Side-chain replacements in a minibinder against an mRNA interferase

The starting design was a 67-residue helical minibinder, modelled against an mRNA interferase from an Actinomycetota bacterium.

Target: MTRYGAARPARPDKVERGQIWIVDFEPVLGKEMNKERPALVLSYDILNSSGWRLATVIPFSTKRMEGNELRLEVRPPLGGLRETSFAVCDYLRTISQARLMSYLGRLPAGLISEIGERVRISLEI

Starting design: DEHELVDAIVKLVIYQMAKSGSEKGKKLAKEMKELRSSDLFKAAAKDPAKRDELIAKMEGLQDEFMQ

Structure prediction before any mutation:
Amino acid sequence: MTRYGAARPARPDKVERGQIWIVDFEPVLGKEMNKERPALVLSYDILNSSGWRLATVIPFSTKRMEGNELRLEVRPPLGGLRETSFAVCDYLRTISQARLMSYLGRLPAGLISEIGERVRISLEI
Amino acid sequence: DEHELVDAIVKLVIYQMAKSGSEKGKKLAKEMKELRSSDLFKAAAKDPAKRDELIAKMEGLQDEFMQ
């Protein structure tokens, strides 16, 4: 059997810190039908594995925002991203795991740490 | 404690909404504060149905903030 699609990661059984998923960000009425975009699961696994079934995520955008040092560039193929993307570290969202649509891959630990640092700076914590 | 982690996350969300400076952000920050101090929030620690209800309310407020 041809292993076409073998480069696509299998959907994990558990949501874990460092995973990148396509996330369904609910559409704004009258603008876009589906606002699906990649997002990094930043929450620690004690929350991810809990009965709360929540995840705290950082979305990616393909747009660089000039003068915003809090947006970290991530280049393919890191995390399974297909386009050069920027972690929008000041736009943290806490959502139901049900909004995690498709698994893309896992971001290297160093980049997870850099994103976490930018989140802490943006929230002054 | 998982409930304490969720509480910390809700505080961060409140901060984000208030930091926006908009009237919508201030309104939603107040609503999220009320949710954080509600009997629902306390009950969600041990009751899965209350947990689901709380999560739906949190998502709704964040979705509204994004509009």

The binder sat mainly on its first and fourth helices. Its H3, V6, A44, R51, L54 and I55 gathered around the target's loop residue W52. Helix 1 also reached target I46, T94 and L123, while helix 4 followed the target's R93–S96 strand, with backbone hydrogen bonds from Q62 and E59 and salt bridges from E59 and D63. Nothing was tested at the bench; all structures and effects on binding are computational predictions. Each candidate was built from, and compared with, the best design so far, called the incumbent.

1. E2R/V6A underperformed in silico. In helix 1, E2 had rested against target S50 and V6 against target W52. The candidate could not be placed reliably, so its new contacts were unknown. Alanine may have left W52 less well covered, but the charge reversal at position 2 could also have contributed.

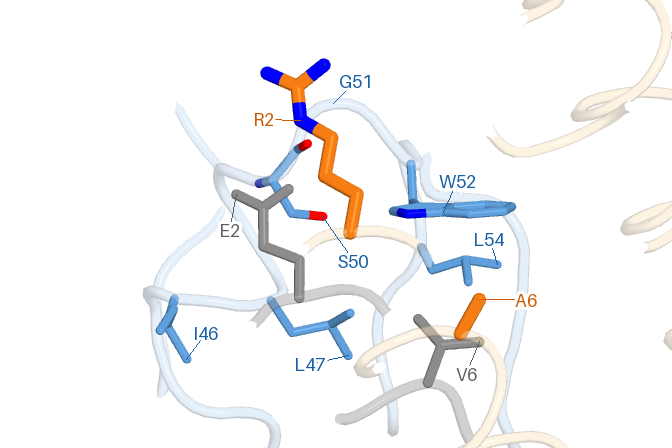
E2R/V6A near target S50, G51 and W52, with old side chains in gray, new ones in orange and target residues in blue. These views use one predicted model apiece and draw its polar contacts as dashes; some don't hold up in repeat predictions, and the text doesn't count them.

2. K19Q/I55F scored below the incumbent. K19, in helix 1, had hydrogen-bonded to the backbone of target S122, and I55, in helix 4, had packed against target W52 and L54. No dependable pose emerged. Glutamine's shorter reach and phenylalanine's bulk were both plausible causes.

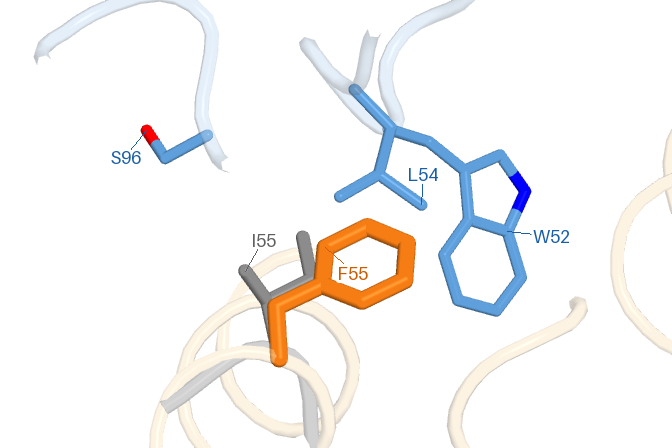
I55F laid onto the earlier pose, with target W52, L54 and S96.

3. E2R/L12D was predicted to impair binding severely. L12 had made a hydrophobic contact from helix 1 to target L123, and the candidate's placement was uncertain. Because E2R also appeared in candidate 1, the deeper decline suggested that L12D cost more than V6A, as expected for a charge placed against a leucine.

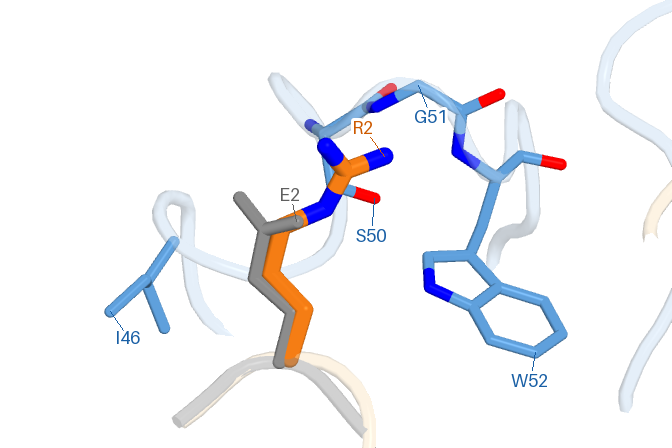
E2R laid onto the earlier pose, with target S50, G51 and W52.

4. E23P/M66F outperformed the starting design by a wide margin in silico and became the incumbent. Near the end of helix 4, F66 kept methionine's contacts with target Y91 and R93, and a flat ring may have suited those aromatic and guanidinium groups better. Position 23, in helix 2, had no stable target contact either way, though proline could have stiffened the fold. An unfavorable approach of binder D63 to target E26 also disappeared. The gain could not be assigned to either replacement alone.

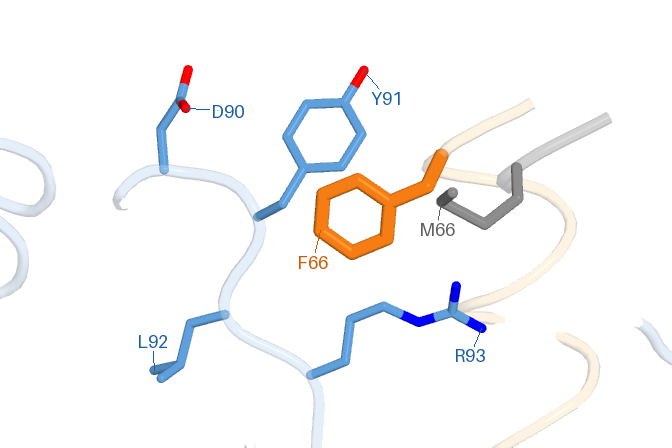
M66F beside target Y91, L92 and R93.

5. With H3Y/Y15F, the modelled interface deteriorated. Both positions lay in helix 1. Y3 still packed against target W52, as histidine had. Y15 had packed against target L123 and hydrogen-bonded to its backbone, whereas F15, lacking the hydroxyl, only grazed target L123 and I125. Contacts were gained elsewhere, including one from binder V6 to target L54, so the contacts did not clearly explain the decline.

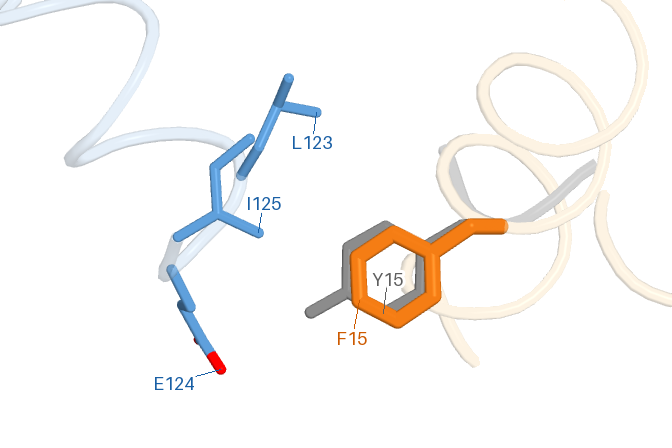
Y15F beside target L123, E124 and I125.

6. E2D/Y15E scored below the incumbent. The shorter D2 lost glutamate's hydrogen bond to the backbone of target G51, but stayed against target S50 and added W52. E15 made no lasting target contact. A carboxylate was probably a poor partner for hydrophobic L123, with the target's acidic E124 next in the chain.

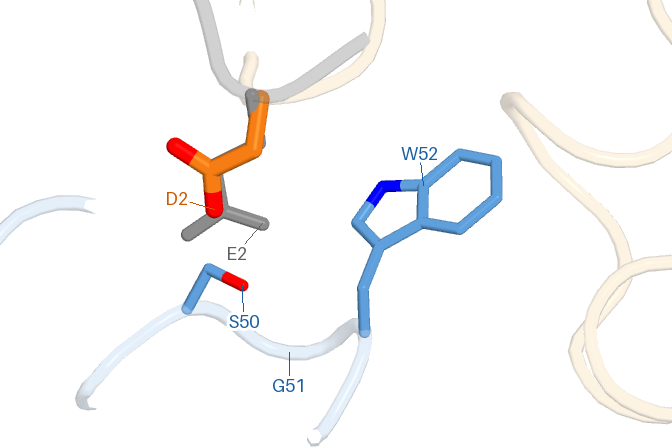
E2D beside target S50, G51 and W52.

7. Q62A/F66Y underperformed badly in silico. In helix 4, Q62 had hydrogen-bonded to the backbone of target T94; alanine could not, and only brushed target R93. Y66 stayed against R93 and gained a hydrogen bond to the backbone of target L92, but no longer packed on Y91. Binder E2 also lost its bond to target G51. The new hydroxyl evidently did not offset these losses.

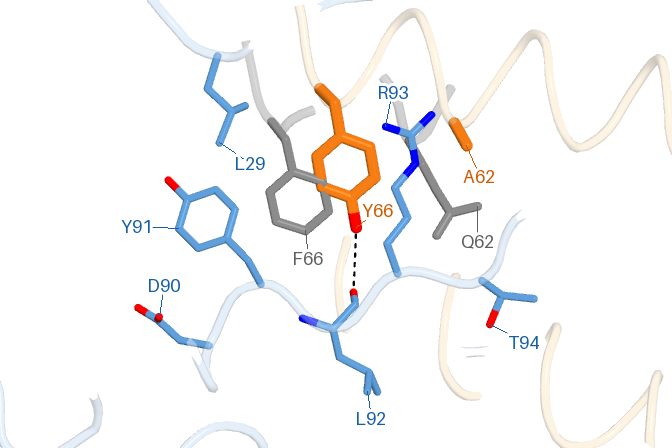
Q62A/F66Y along target Y91, L92, R93 and T94.

8. E2K/Q62L was predicted to weaken binding greatly. The original residues had hydrogen-bonded to the target backbone at G51 and T94, respectively, and the candidate had no trustworthy pose. Leucine's side chain could not form such a bond, while lysine reversed the charge at the start of helix 1. Their effects were not separable.

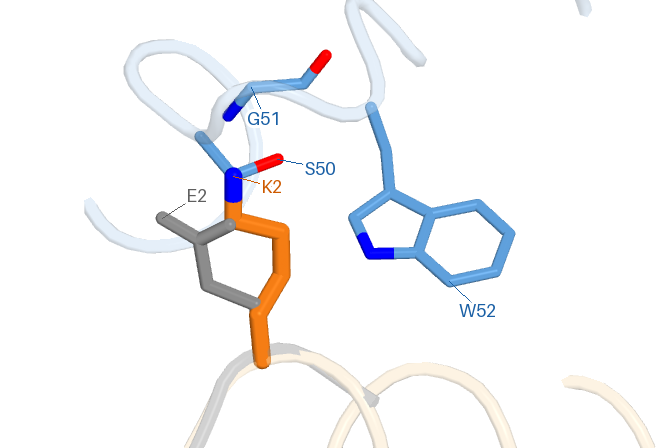
E2K laid onto the earlier pose, with target S50, G51 and W52.

9. The modelled interface deteriorated sharply with E59Q/Q62H. In helix 4, Q59 kept the hydrogen bond to the backbone of target S96 and the packing on I95, but lost the salt bridge to target R99. H62 preserved the bond to target T94 and added packing on R93. Retaining the backbone bonds was therefore insufficient, which pointed to the missing charge, the fit of the histidine ring, or both.

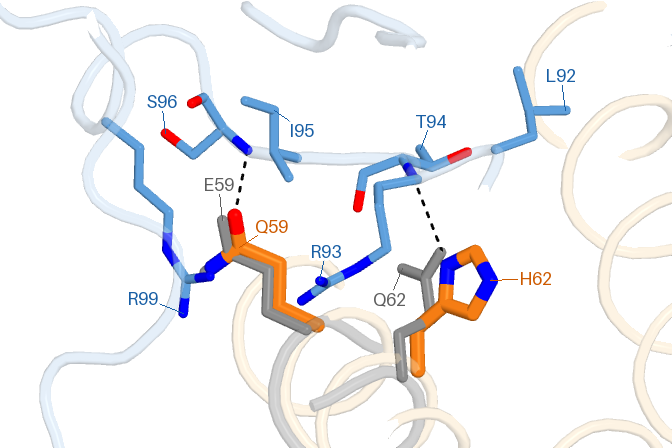
E59Q/Q62H beside target R93, T94, S96 and R99.

10. R51E/D63L scored far below the incumbent. Both residues belonged to helix 4: R51 had lain against target W52, while D63 had touched target P27 and formed salt bridges with R93 and R99. The model could not settle on a pose. Glutamate would forfeit arginine's ability to stack a positive charge on tryptophan, and leucine may have been too bulky near the target's arginines, but neither explanation was tested alone.

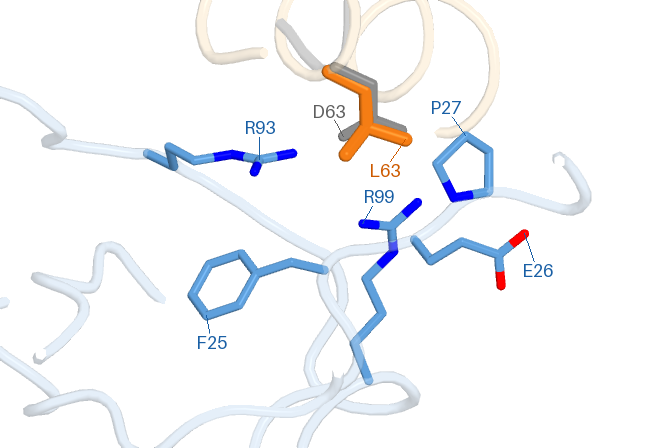
D63L laid onto the earlier pose, with target P27, R93 and R99.

11. E2D/Y15L scored level with the incumbent, which was retained. D2 again exchanged the hydrogen bond to target G51 for contact with W52. L15 lost tyrosine's bond to target L123 and only skimmed L123 and I125, so neither bond appeared essential. This candidate differed from candidate 6 only at position 15, showing that the predictions preferred leucine to glutamate beside this hydrophobic patch.

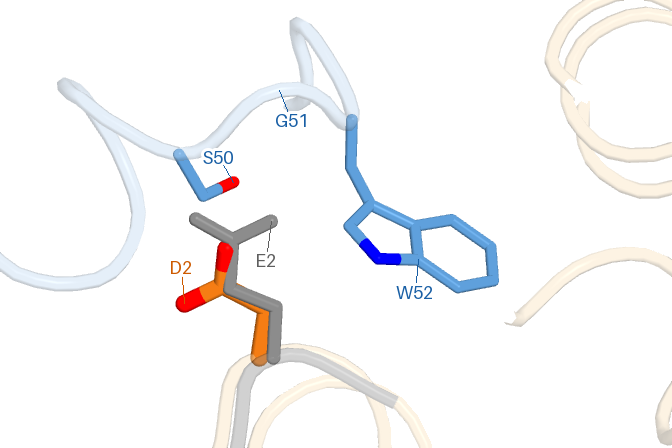
E2D with target S50, G51 and W52.

12. E2W/Q62S was predicted to impair binding heavily. No reliable placement was found. Tryptophan put a large ring where E2 had met target S50 and G51, and serine, although polar, was probably too short to reach the backbone of target T94 as Q62 had. Position 62 was again implicated without being isolated.

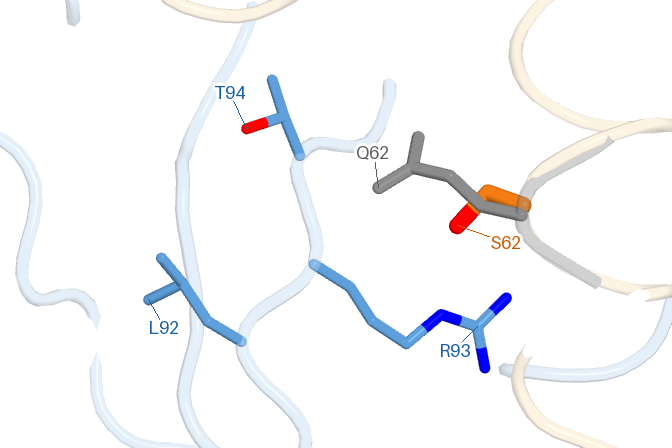
Q62S laid onto the earlier pose, with target L92, R93 and T94.

13. E59Q/D63L fell far short of the incumbent in silico. Together the replacements removed the helix 4 carboxylates that had paired with target R93 and R99, and the pose became uncertain. Leaving this basic patch without either partner was a plausible cause, although each replacement had already appeared in another poorly scoring pair.

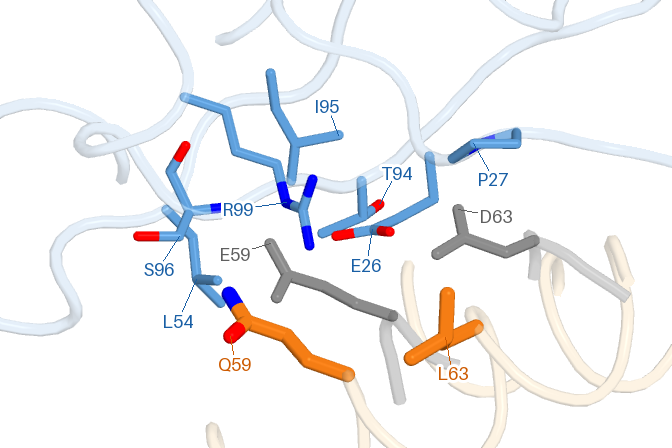
E59Q/D63L near target P27, S96 and R99.

14. With V6P/A44L, the modelled interface deteriorated markedly. P6 still touched target W52, but L44, in helix 3, lost the contact that alanine had made with that ring. Binder E2 and H3 also lost their contacts with target S50, G51 and W52, despite some gains farther along the interface. Proline may have distorted the start of helix 1, and leucine may not have fitted alanine's space.

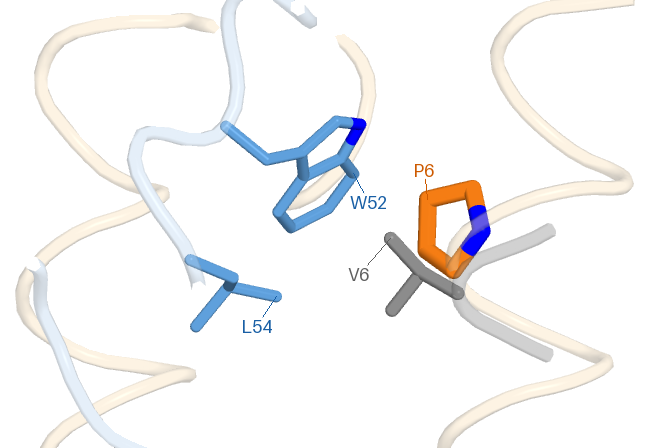
V6P beside target W52 and L54.

15. V13I/K33E outperformed the incumbent in silico and replaced it. In helix 1, V13 had made no consistent target contact, and the slightly larger I13 just reached target T94. Position 33, in helix 2, had no stable contact with either charge. Binder V6 gained packing on target L54, but had also done so in poorer candidates. These small changes left the gain largely unexplained.

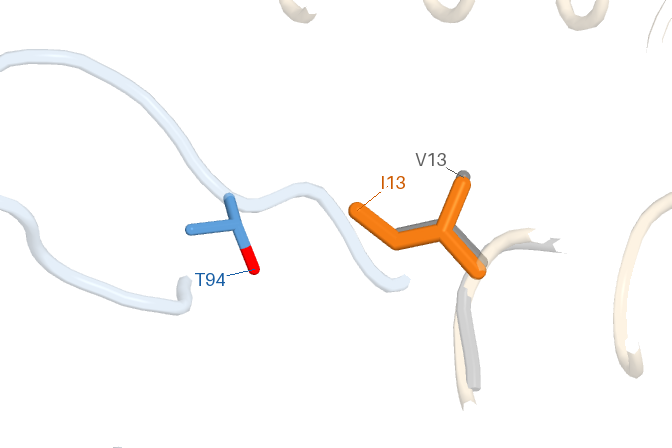
V13I beside target T94.

16. Y15L/Q67A left predicted binding essentially unchanged and was not carried forward. L15 again traded tyrosine's hydrogen bond and packing for glancing contact with target L123 and I125. At the binder's C-terminus, alanine gave up the contact of Q67 with target L29. Both original interactions appeared dispensable.

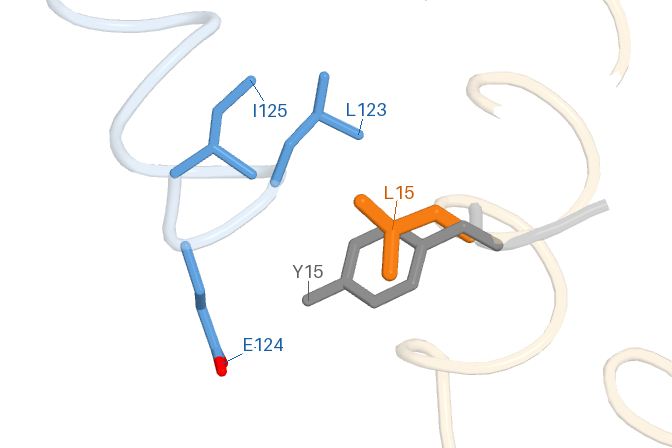
Y15L beside target L123, E124 and I125.

17. I9S/E59M scored below the incumbent. I9, in helix 1, had packed against target L47 and T94, whereas the small, polar serine scarcely reached L47. M59 lay against target I95, S96 and R99 but formed neither the backbone hydrogen bond nor the salt bridge of glutamate. Either the thinner hydrophobic packing or the lost polar interactions could have accounted for the result.

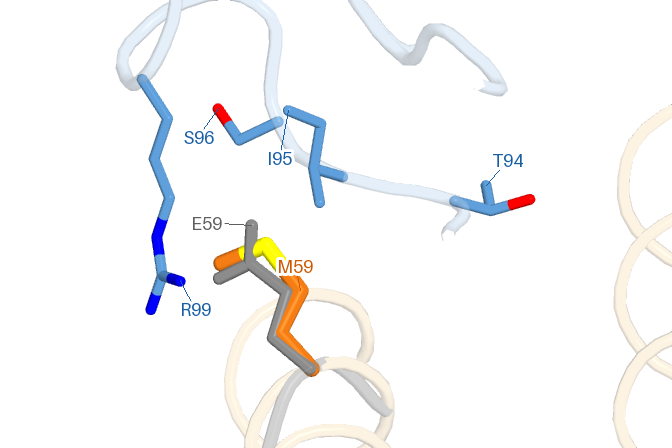
E59M beside target I95, S96 and R99.

18. L54F/D63A was predicted to improve binding and became the incumbent. In helix 4, binder F54 kept leucine's contact with target W52, and F41 of helix 3 joined it, giving the tryptophan more aromatic neighbors. A63 rested on target P27, surrendering the salt bridges to R93 and R99 but also ending aspartate's close approach to the like-charged target E26, seen again in the preceding incumbent. Better packing, relief of repulsion, or both may have helped. The salt bridges were evidently not required, so their loss alone was unlikely to explain the D63L candidates.

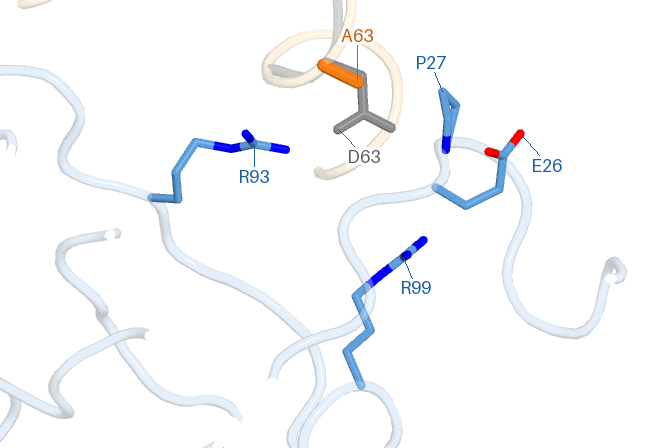
D63A among target E26, P27, R93 and R99.

19. L5I/Y15L performed on a par with the incumbent in silico, and the incumbent stayed. In helix 1, I5 preserved leucine's hydrophobic packing on target I46 and L47. L15 once more touched target L123 and I125 only lightly. A new hydrogen bond from binder Q16 to the backbone of target D90, and packing of binder M58 on target L54, brought no net gain.

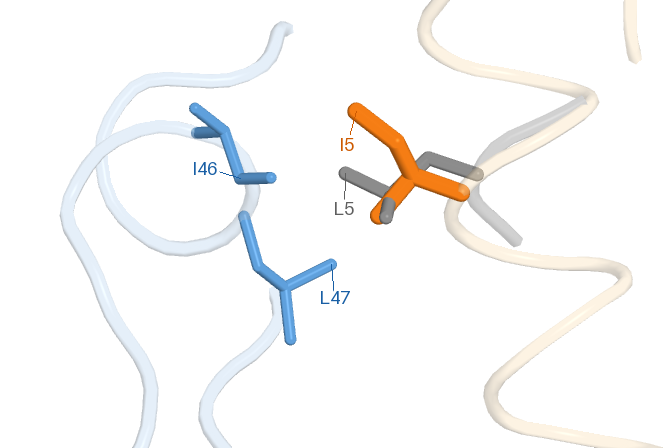
L5I beside target I46 and L47.

The best design overall was candidate 18, which carried V13I/E23P/K33E/L54F/D63A/M66F. It scored far above the starting design, and its interface was predicted with confidence.

Final design: DEHELVDAIVKLIIYQMAKSGSPKGKKLAKEMEELRSSDLFKAAAKDPAKRDEFIAKMEGLQAEFFQ

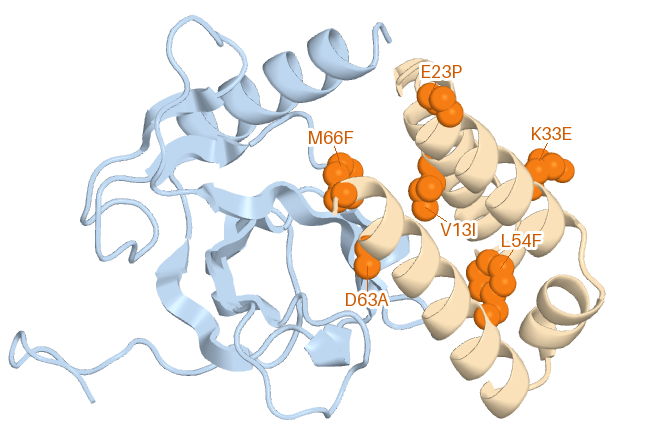
The final complex, with the target in pale blue, the binder in pale orange and side chains that differ from the start as orange spheres.

The predictions favored a binder that enclosed target W52, here with H3, V6, F41, A44, R51, F54 and I55, and covered target I46, L47 and L123 with aliphatic residues at positions 5, 9 and 12. Along the target's strand, they favored glutamine at 62 for the T94 backbone, glutamate at 59 for the S96 backbone and R99, and phenylalanine at 66 against Y91 and R93. Binder Q16 and K19 added backbone hydrogen bonds, while position 63 accommodated a small, neutral residue near target E26 and P27. Position 15 tolerated tyrosine or leucine, position 5 leucine or isoleucine, and position 2 either acidic residue.

The predictions disfavored designs that replaced Q62, neutralized E59, put polar or acidic residues at 9, 12 or 15, placed proline at 6 or leucine at 63, or gave position 2 a basic or bulky side chain. Because replacements always came in pairs, most of these preferences remained inferences from shared outcomes.